# Side-chain swaps in an antibody against a cysteine-rich CPXCG protein

The target is the cysteine-rich CPXCG protein from Gammaproteobacteria, or possibly one domain of it: MNEERLDTRPIHCPYCNMPFELLVDASQGSHETWEDCPYCCAPIQLRIIVSPYDGELEDVLVGRDDEVL

The starting binder is an antibody Fv: VH: EVQLVQSGAEVKKPGASVKVSCKASGYTFELHPIHWVRQAPGQGLEWIGGIFPLNDLTYYRRKFQGRVTMTADTSTSTVYMELSSLRSEDTAVYYCARRLVGVYYSPGAFDYWGQGTLVTVSS VL: DVQVTQSPSSLSASVGDRVTITCRSSQSIPERYGRYKLSWYLHKPGKAPQLLIYDASTRASGVPDRFSGSGSGTDFTLTISSLQPEDFATYYCLQGEGTSFTFGQGTKVEIK

Co-folded model of the target and the binder:
């Protein structure tokens, strides 16, 4: 199922606090990336944590561009 | 129908300030950033900065840092851009533009534009 | 800062011609979910700019299908498959990511 490649995770923008569904590609394993908030457009730093055991999305750490995650 | 209506033309002397307004209608004002773009005579489009009215988050192109201030008034659905210490090279048409927003991400584009405001700086 | 260069700076064409305008970014634009944060605008003197294409290839509402966008990485293209009289204008690409936005210098399309 091709539409099952992407997970979604509800998060809040660390700048404007608006909630939205983040699209996540867990097939890359754990990684760091970034995405612009769909509302305020500020750059959100992301750390994607994927289980090495079963490849499932475990967590998404969210921060402002100047934070260490 | 989304509309952005700007204030009228301004003539200023060097060293003065100008404040241009952009009144929005036809959408939820506080949920879309408004950006400002200018075009000097014979030149291309130049991005100045933007504001998110919900929380007054602003970001300015470095070149304008310290000379530009953007504010939003949610009660009137109006954004203001003030440019200070004017020089002759600030002569331009100034546009406000609404940021396109999405469900999962922001496309980084401007879907609706104001009609433009000519600001002339001359001695 | 990202720099964006359009090519050509100007061109002359006749109604019915196929027109191609390129936009090159100094840094690779990341691909996310099949999308690139690059947009194209049409601008006529005395009018506001008009959005044509966003996400590199998505036509904005009401834009005729003779306009198409493509590209990836650093190189992006706007194509007008059959130029119409109303298409003589200046075209701009815009790279916008995070809180940094850069227009190309523009491409003027003139009647031959």
């Amino acid at each position: 199922m091709n539409e099952e490649r992407l997970d979604t995770r509800p998060i809040h923008c660390p700048y404007c606090n608006m909630p939205f569904e983040l699209l996540v590609d867990a097939s890359q394993g754990s990684h760091e990336t970034w995405e612009d908030c769909p509302y305020c457009c500020a750059p959100i730093q992301l750390r994607i944590i994927v289980s090495p055991y079963d490849g499932e999305l475990e967590d998404v750490l969210v921060g402002r561009d100047d934070e260490v995650l | 129908e989304v509309q952005l209506v700007q204030s009228g033309a301004e003539v200023k002397k060097p060293g003065a300030s100008v404040k241009v307004s952009c009144k929005a209608s036809g959408y939820t004002f506080e949920l879309h950033p408004i950006h400002w773009v200018r075009q000097a005579p014979g030149q291309g489009l130049e991005w100045i900065g933007g504001i998110f009215p919900l929380n007054d988050l602003t970001y300015y192109r470095r070149k304008f840092q310290g000379r530009v201030t953007m504010t939003a008034d949610t009660s009137t659905s109006t954004v203001y851009m003030e440019l200070s210490s004017l020089r002759s090279e600030d002569t331009a048409v100034y546009y406000c533009a609404r940021r396109l927003v999405g469900v999962y991400y922001s496309p980084g584009a401007f879907d609706y534009w104001g009609q433009g405001t000519l600001v002339t700086v001359s001695s | 800062d990202v720099q964006v260069t359009q090519s050509p700076s100007s061109l002359s064409a006749s109604v019915g011609d196929r027109v191609t305008i390129t936009c090159r970014s100094s840094q690779s634009i990341p691909e996310r979910y099949g999308r690139y944060k690059l947009s194209w605008y049409l601008h006529k003197p005395g009018k506001a700019p008009q959005l044509l294409i966003y996400d590199a290839s998505t036509r904005a509402s009401g834009v005729p299908d003779r306009f198409s966008g493509s590209g990836s990485g650093t190189d992006f293209t706007l194509t007008i498959s059959s130029l119409q009289p109303e298409d003589f204008a200046t075209y701009y690409c815009l790279q916008g990511e995070g809180t940094s936005f850069t227009f190309g210098q523009g491409t003027k399309v003139e009647i031959k």

HC and LC mark the binder's heavy and light chains, and residues without a prefix belong to the target. Numbering is sequential along each chain. All structures and changes in binding here are computed, not measured.

The site combines strands with cysteine-bearing loops. The heavy chain meets the loops, with HC F52 against C16, Y39 and C40, and HC R99 against C41. The light chain lies mostly along the strands, where LC Y33 covers L23 and nearby L6, while LC R32 and LC K37 face the stretch formed by W34, E35 and D36. Each round starts from the template, meaning the best design so far.

## Round 1: Y to P at LC position 33

When you put proline in place of LC Y33, predicted affinity holds, and the template stays. In CDR-L1, the tyrosine rests on L6 and L23 and hydrogen-bonds to the L23 backbone. Proline keeps no steady contact with the target, so the contacts do not explain why it is tolerated.

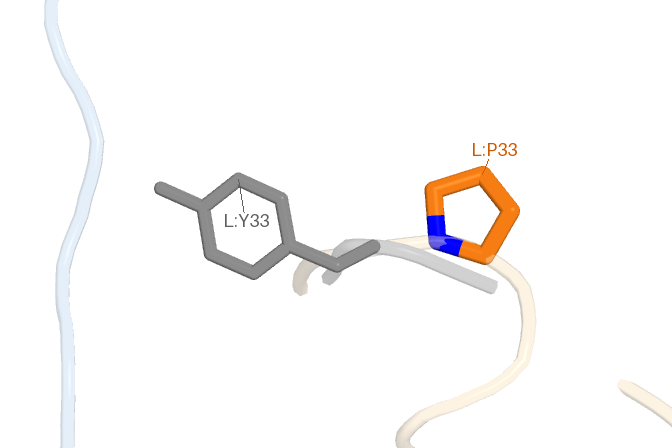
LC Y to P at position 33, with the old binder laid onto the new pose, the old side chain gray and the new orange; target residues, blue in close-ups, are too distant to appear. The close-ups each come from a single predicted structure, whose polar contacts are dashed; the text counts only contacts that most of the models share.

## Round 2: Y to H at HC position 59 and S to G at HC position 106

Against the target, HC H59 with HC G106 makes for a worse predicted binder, and neither is kept. HC Y59 in CDR-H2 only grazes C40 and C41, while HC S106 in CDR-H3 sits against P38 and C41. The variant cannot be placed reliably, so its contacts are unknown. Glycine may loosen CDR-H3, but either swap could be responsible.

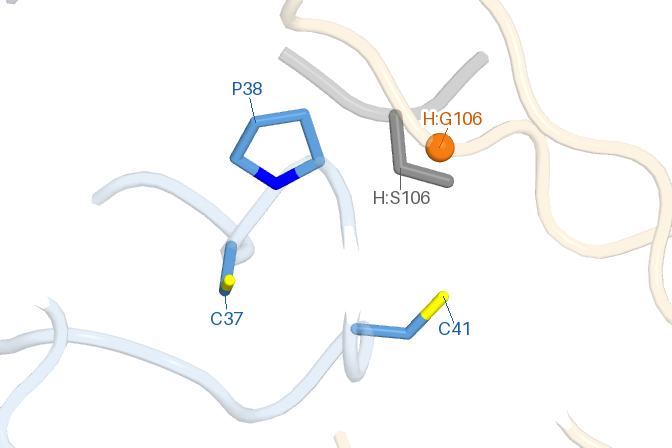
HC S to G at position 106, with target C37, P38 and C41.

## Round 3: Y to F at LC position 33

For the variant with phenylalanine at LC position 33, the computed verdict is an improved binder, and it becomes the template. The hydrogen bond to the L23 backbone goes, but the ring keeps L6 and L23 and now reaches V24 and D25. Without its hydroxyl, it may settle more easily onto this largely nonpolar patch. The tolerance of proline, though, suggests that packing here is optional.

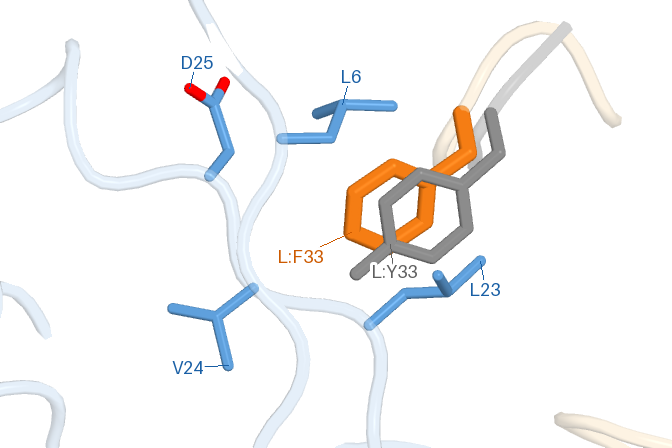
LC Y to F at position 33, with target L6, L23, V24 and D25.

## Round 4: Y to R at HC position 104

Arginine in place of HC Y104 leaves the modelled hold on the target looser, so tyrosine stays. Both side chains lie against E21 and L23, and arginine gains no salt bridge to the glutamate. Further along CDR-H3, HC Y105 loses E35 and HC S106 loses its backbone hydrogen bond with D36. The ring may therefore help position the neighbouring stretch of loop.

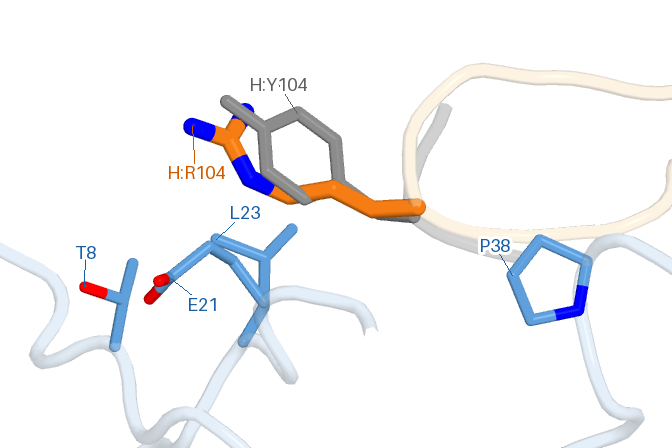
HC Y to R at position 104, with target T8, E21, L23 and P38.

## Round 5: F to V at LC position 33

Swapped into the template, valine at LC position 33 does not appreciably alter predicted binding, and phenylalanine remains. The smaller side chain still touches L6 and L23 but falls short of V24 and D25. Elsewhere, LC R32 gains a hydrogen bond to the L23 backbone and HC N55 loses its bond to the Y15 backbone. These changes may roughly cancel.

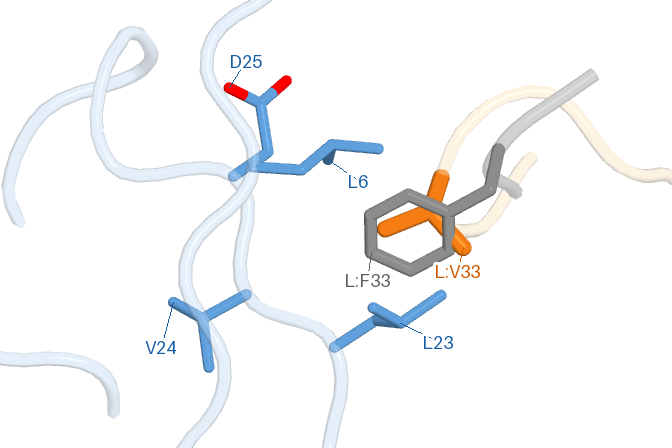
LC F to V at position 33, with target L6, L23, V24 and D25.

## Round 6: R to H at HC position 99

The complex with histidine at HC position 99 is predicted to be tighter, and the swap joins the template. This CDR-H3 residue contacts C41 both before and after, but its surroundings shift. HC L31 picks up M18, HC Y59 meets C41 as HC P33 leaves it, and HC V101 moves from P38 to Y39. A compact, mostly neutral ring plausibly lets the heavy chain seat against the cysteine loops better than a long, charged arginine does.

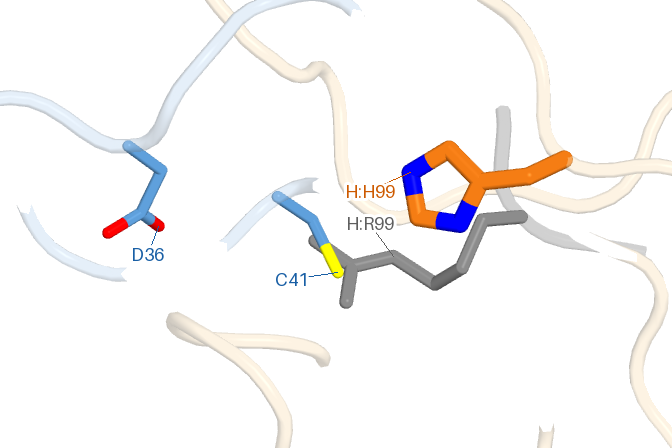
HC R to H at position 99, with target D36 and C41.

## Round 7: K to M at LC position 37 and G to L at LC position 98

When you put LC M37 and LC L98 into the binder, predicted affinity falls steeply, and the pair is dropped. In the template, LC K37 forms salt bridges with E35 and D36, and the backbone of LC G98 in CDR-L3 hydrogen-bonds to D36. Methionine removes the charge facing those acids, and leucine may crowd a close backbone approach. With no trustworthy structure for the variant, both explanations remain conjecture.

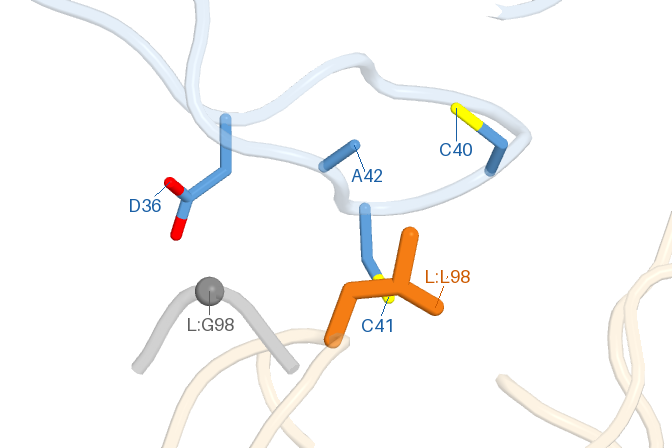
LC G to L at position 98, with the variant laid onto the earlier design's pose beside target D36, C40, C41 and A42.

## Round 8: P to S at HC position 33 and E to R at LC position 97

Together, HC S33 and LC R97 make for a better predicted binder, and both are carried forward. LC E97 holds a negative charge close to D36, whereas arginine forms a salt bridge with it and also lies against W34. In CDR-H1, serine trades the proline's packing against Y39 and C40 for glancing contact with Y39 and C41. LC R32 also gains a hydrogen bond to the L23 backbone. Turning repulsion into attraction is an appealing explanation, although this round cannot separate the swaps.

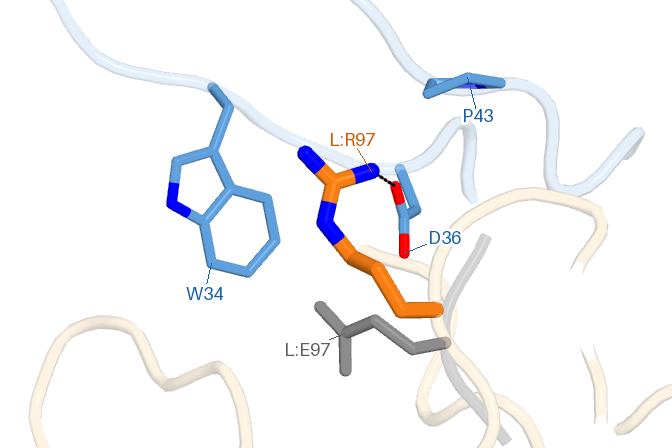
LC E to R at position 97, with target W34, D36 and P43.

## Round 9: E to K at LC position 31 and R to I at LC position 97

For LC K31 combined with LC I97, the computed verdict is an impaired binder, so the template stands. Isoleucine keeps W34 but cannot pair with D36. LC E31 only skims W34, and the lysine finds no lasting partner. The hydrogen bond from LC R32 to L23 also disappears. Losing the salt bridge seems the likelier cause, though the lysine may contribute.

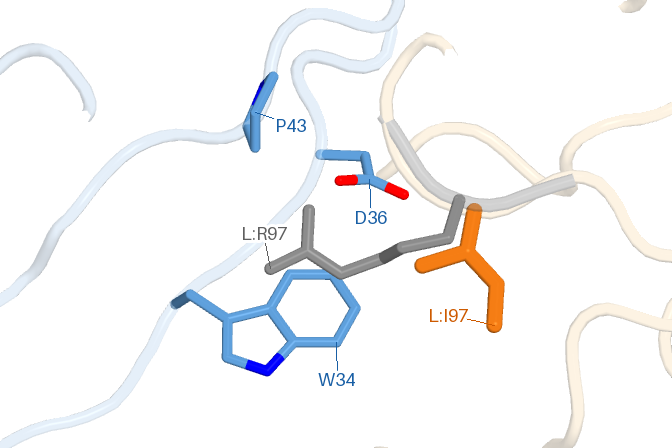
LC R to I at position 97, with target W34, D36 and P43.

## Round 10: F to Y at LC position 33

Restoring tyrosine at LC position 33 leaves the predicted hold about as it was, and phenylalanine is retained. Both rings cover L6, L23, V24 and D25, and tyrosine adds a hydrogen bond to the D25 backbone. The earlier advantage of phenylalanine does not reappear, perhaps because in this template tyrosine achieves the same broad packing.

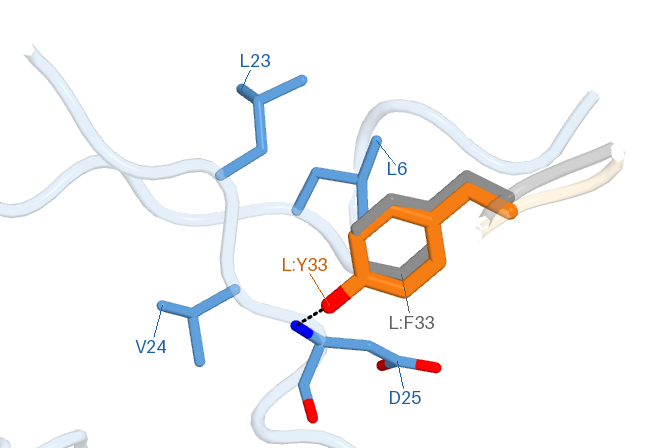
LC F to Y at position 33, with target L6, L23, V24 and D25.

## Round 11: G to H at HC position 102

Swapped into CDR-H3, histidine at HC position 102 makes no clear difference to modelled binding and is not adopted. Glycine brushes P38, and histidine only brushes P38 and E3. There seems to be room for a side chain here, but little for it to grip.

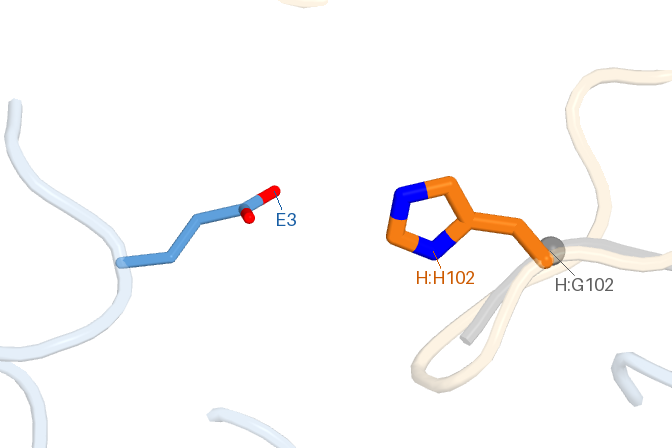
HC G to H at position 102, with target E3.

## Round 12: F to Y at HC position 52 and R to Y at LC position 32

The complex bearing both HC Y52 and LC Y32 is expected to be looser, and the template is unchanged. HC Y52 meets C16, Y39 and C40 just as phenylalanine does. LC Y32 keeps the hydrogen bond to L23 and leans on L23 and E35, but gives up the arginine's salt bridge to E35 and its contacts with W34. That points toward the light-chain swap, without excluding a cost from the new hydroxyl on HC Y52.

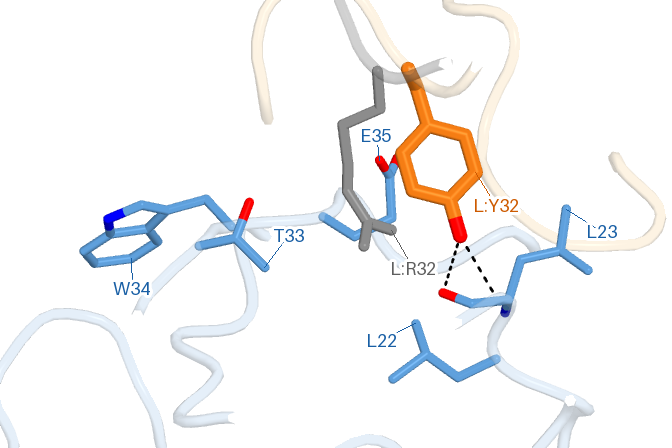
LC R to Y at position 32, with target L22, L23, T33, W34 and E35.

## Round 13: G to N at LC position 98

When you put asparagine at LC position 98, predicted affinity holds, so glycine stays. The backbone hydrogen bond to D36 survives and the new side chain reaches P43, perhaps offsetting losses elsewhere at C16, P38 and W34. Glycine thus appears dispensable, which suggests that round 7 reflects the missing lysine, leucine in particular, or both.

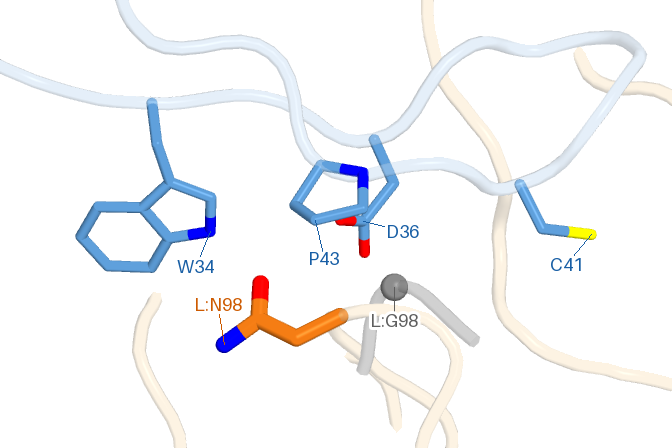
LC G to N at position 98, with target W34, D36, C41 and P43.

## Round 14: E to F at LC position 31

Phenylalanine at LC position 31 makes for an essentially unchanged binder in the prediction, and it is not kept. The glutamate is already at the fringe of W34, and the ring makes no stable target contact. Nearby, LC P30 slips off W34 while LC R32 gains T33. A hydrophobic group probably adds little where it has no surface to cover.

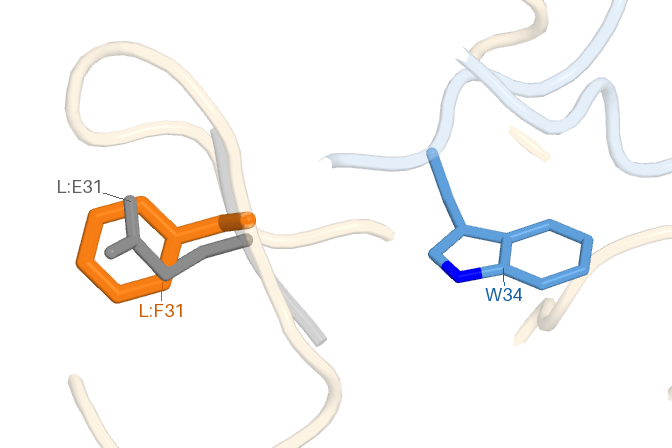
LC E to F at position 31, with target W34.

## Round 15: F to I at HC position 52 and Y to M at HC position 59

For HC I52 with HC M59, the computed verdict is a severely impaired binder, and both aromatics stay. HC F52 spans C16, Y39 and C40, whereas isoleucine reaches only C40. HC Y59 by now hydrogen-bonds to the C40 backbone, while methionine scarcely meets that residue. HC N55 also loses its bond to Y15. CDR-H2 appears to lose much of its purchase on the cysteine loops, though each swap's share is unknown.

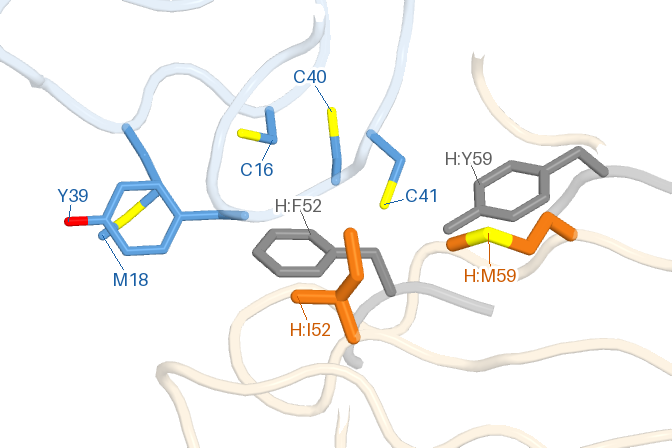
HC F to I at position 52 and Y to M at position 59, with target C16, M18, Y39, C40 and C41.

## Round 16: L to M at HC position 31

Methionine in place of HC L31 leaves the modelled hold much as it was, and leucine remains. Both touch M18 from CDR-H1, and methionine also extends to Y39. Either nonpolar side chain seems adequate, with no evident benefit from the extra reach.

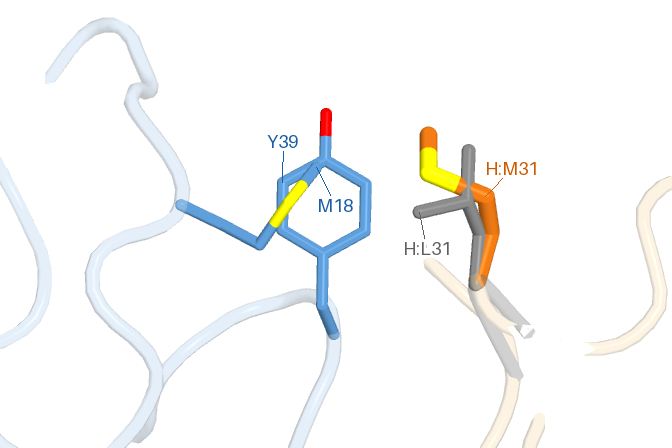
HC L to M at position 31, with target M18 and Y39.

## Round 17: Y to Q at HC position 105

Swapped into the template, glutamine at HC position 105 does not noticeably alter predicted binding, so tyrosine is kept. Each lies against E35, which suggests that this contact needs no aromatic ring.

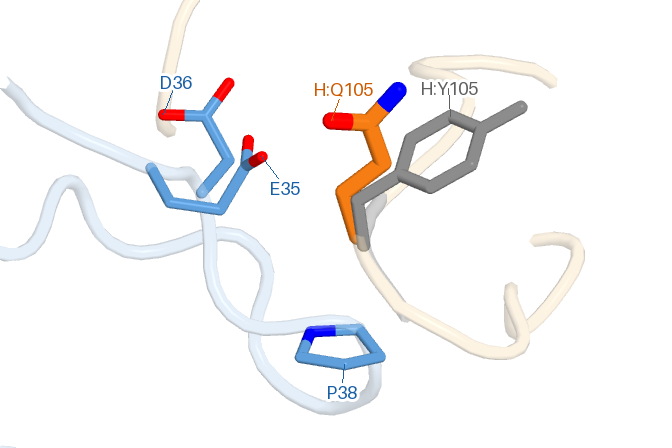
HC Y to Q at position 105, with target E35, D36 and P38.

## Round 18: R to D at LC position 97

The complex with aspartate at LC position 97 is predicted to be looser, and arginine stays. The salt bridge to D36 gives way to neighbouring negative charges, and W34 loses contact with this residue, LC P30 and LC K37. This single swap supports the reading of rounds 8 and 9, that arginine suits the spot through both charge and reach.

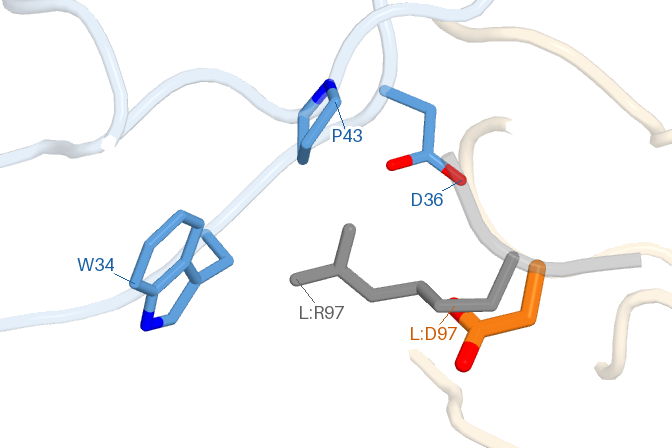
LC R to D at position 97, with target W34, D36 and P43.

## The final design and what the target favors

The best design is the template from round 8: VH: EVQLVQSGAEVKKPGASVKVSCKASGYTFELHSIHWVRQAPGQGLEWIGGIFPLNDLTYYRRKFQGRVTMTADTSTSTVYMELSSLRSEDTAVYYCARHLVGVYYSPGAFDYWGQGTLVTVSS VL: DVQVTQSPSSLSASVGDRVTITCRSSQSIPERFGRYKLSWYLHKPGKAPQLLIYDASTRASGVPDRFSGSGSGTDFTLTISSLQPEDFATYYCLQGRGTSFTFGQGTKVEIK

It carries Y to F at LC position 33, E to R at LC position 97, P to S at HC position 33 and R to H at HC position 99. It is predicted to bind far better than the starting Fv, and its interface is modelled with confidence.

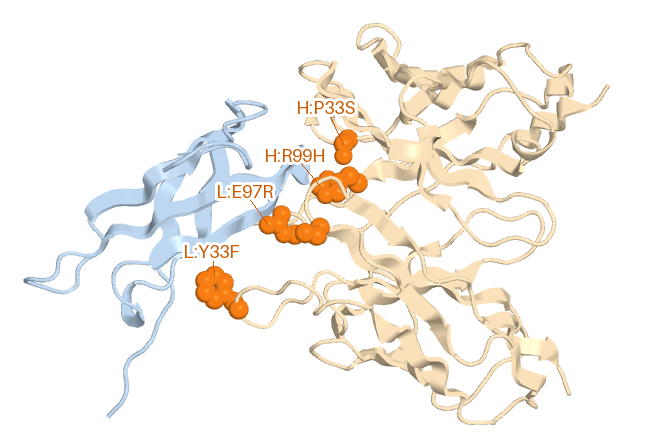
The whole final complex, with the target pale blue, the binder pale orange and side chains that differ from the start as orange spheres.

Along the W34, E35 and D36 strand, the predictions favor long, positively charged side chains. LC R32 pairs with E35, LC K37 and LC R97 pair with D36, and each also lies against W34. At the cysteine loops they favor rings: HC F52 across C16, Y39 and C40, with HC Y59 and HC H99 hydrogen-bonding to the backbones of C40 and Y39, respectively. The support for LC R32, LC K37, HC F52 and HC Y59 comes only from paired swaps. Over E21 and L23, tyrosine is preferred to arginine at HC position 104.

Phenylalanine suits LC position 33, although that site is permissive. LC positions 31 and 98 and HC positions 31, 102 and 105 each accept a substitute without predicted gain. The changes to avoid, by these predictions, are placing an acid beside D36, removing the positive charges along that strand, and stripping CDR-H2 of its target-facing aromatic rings.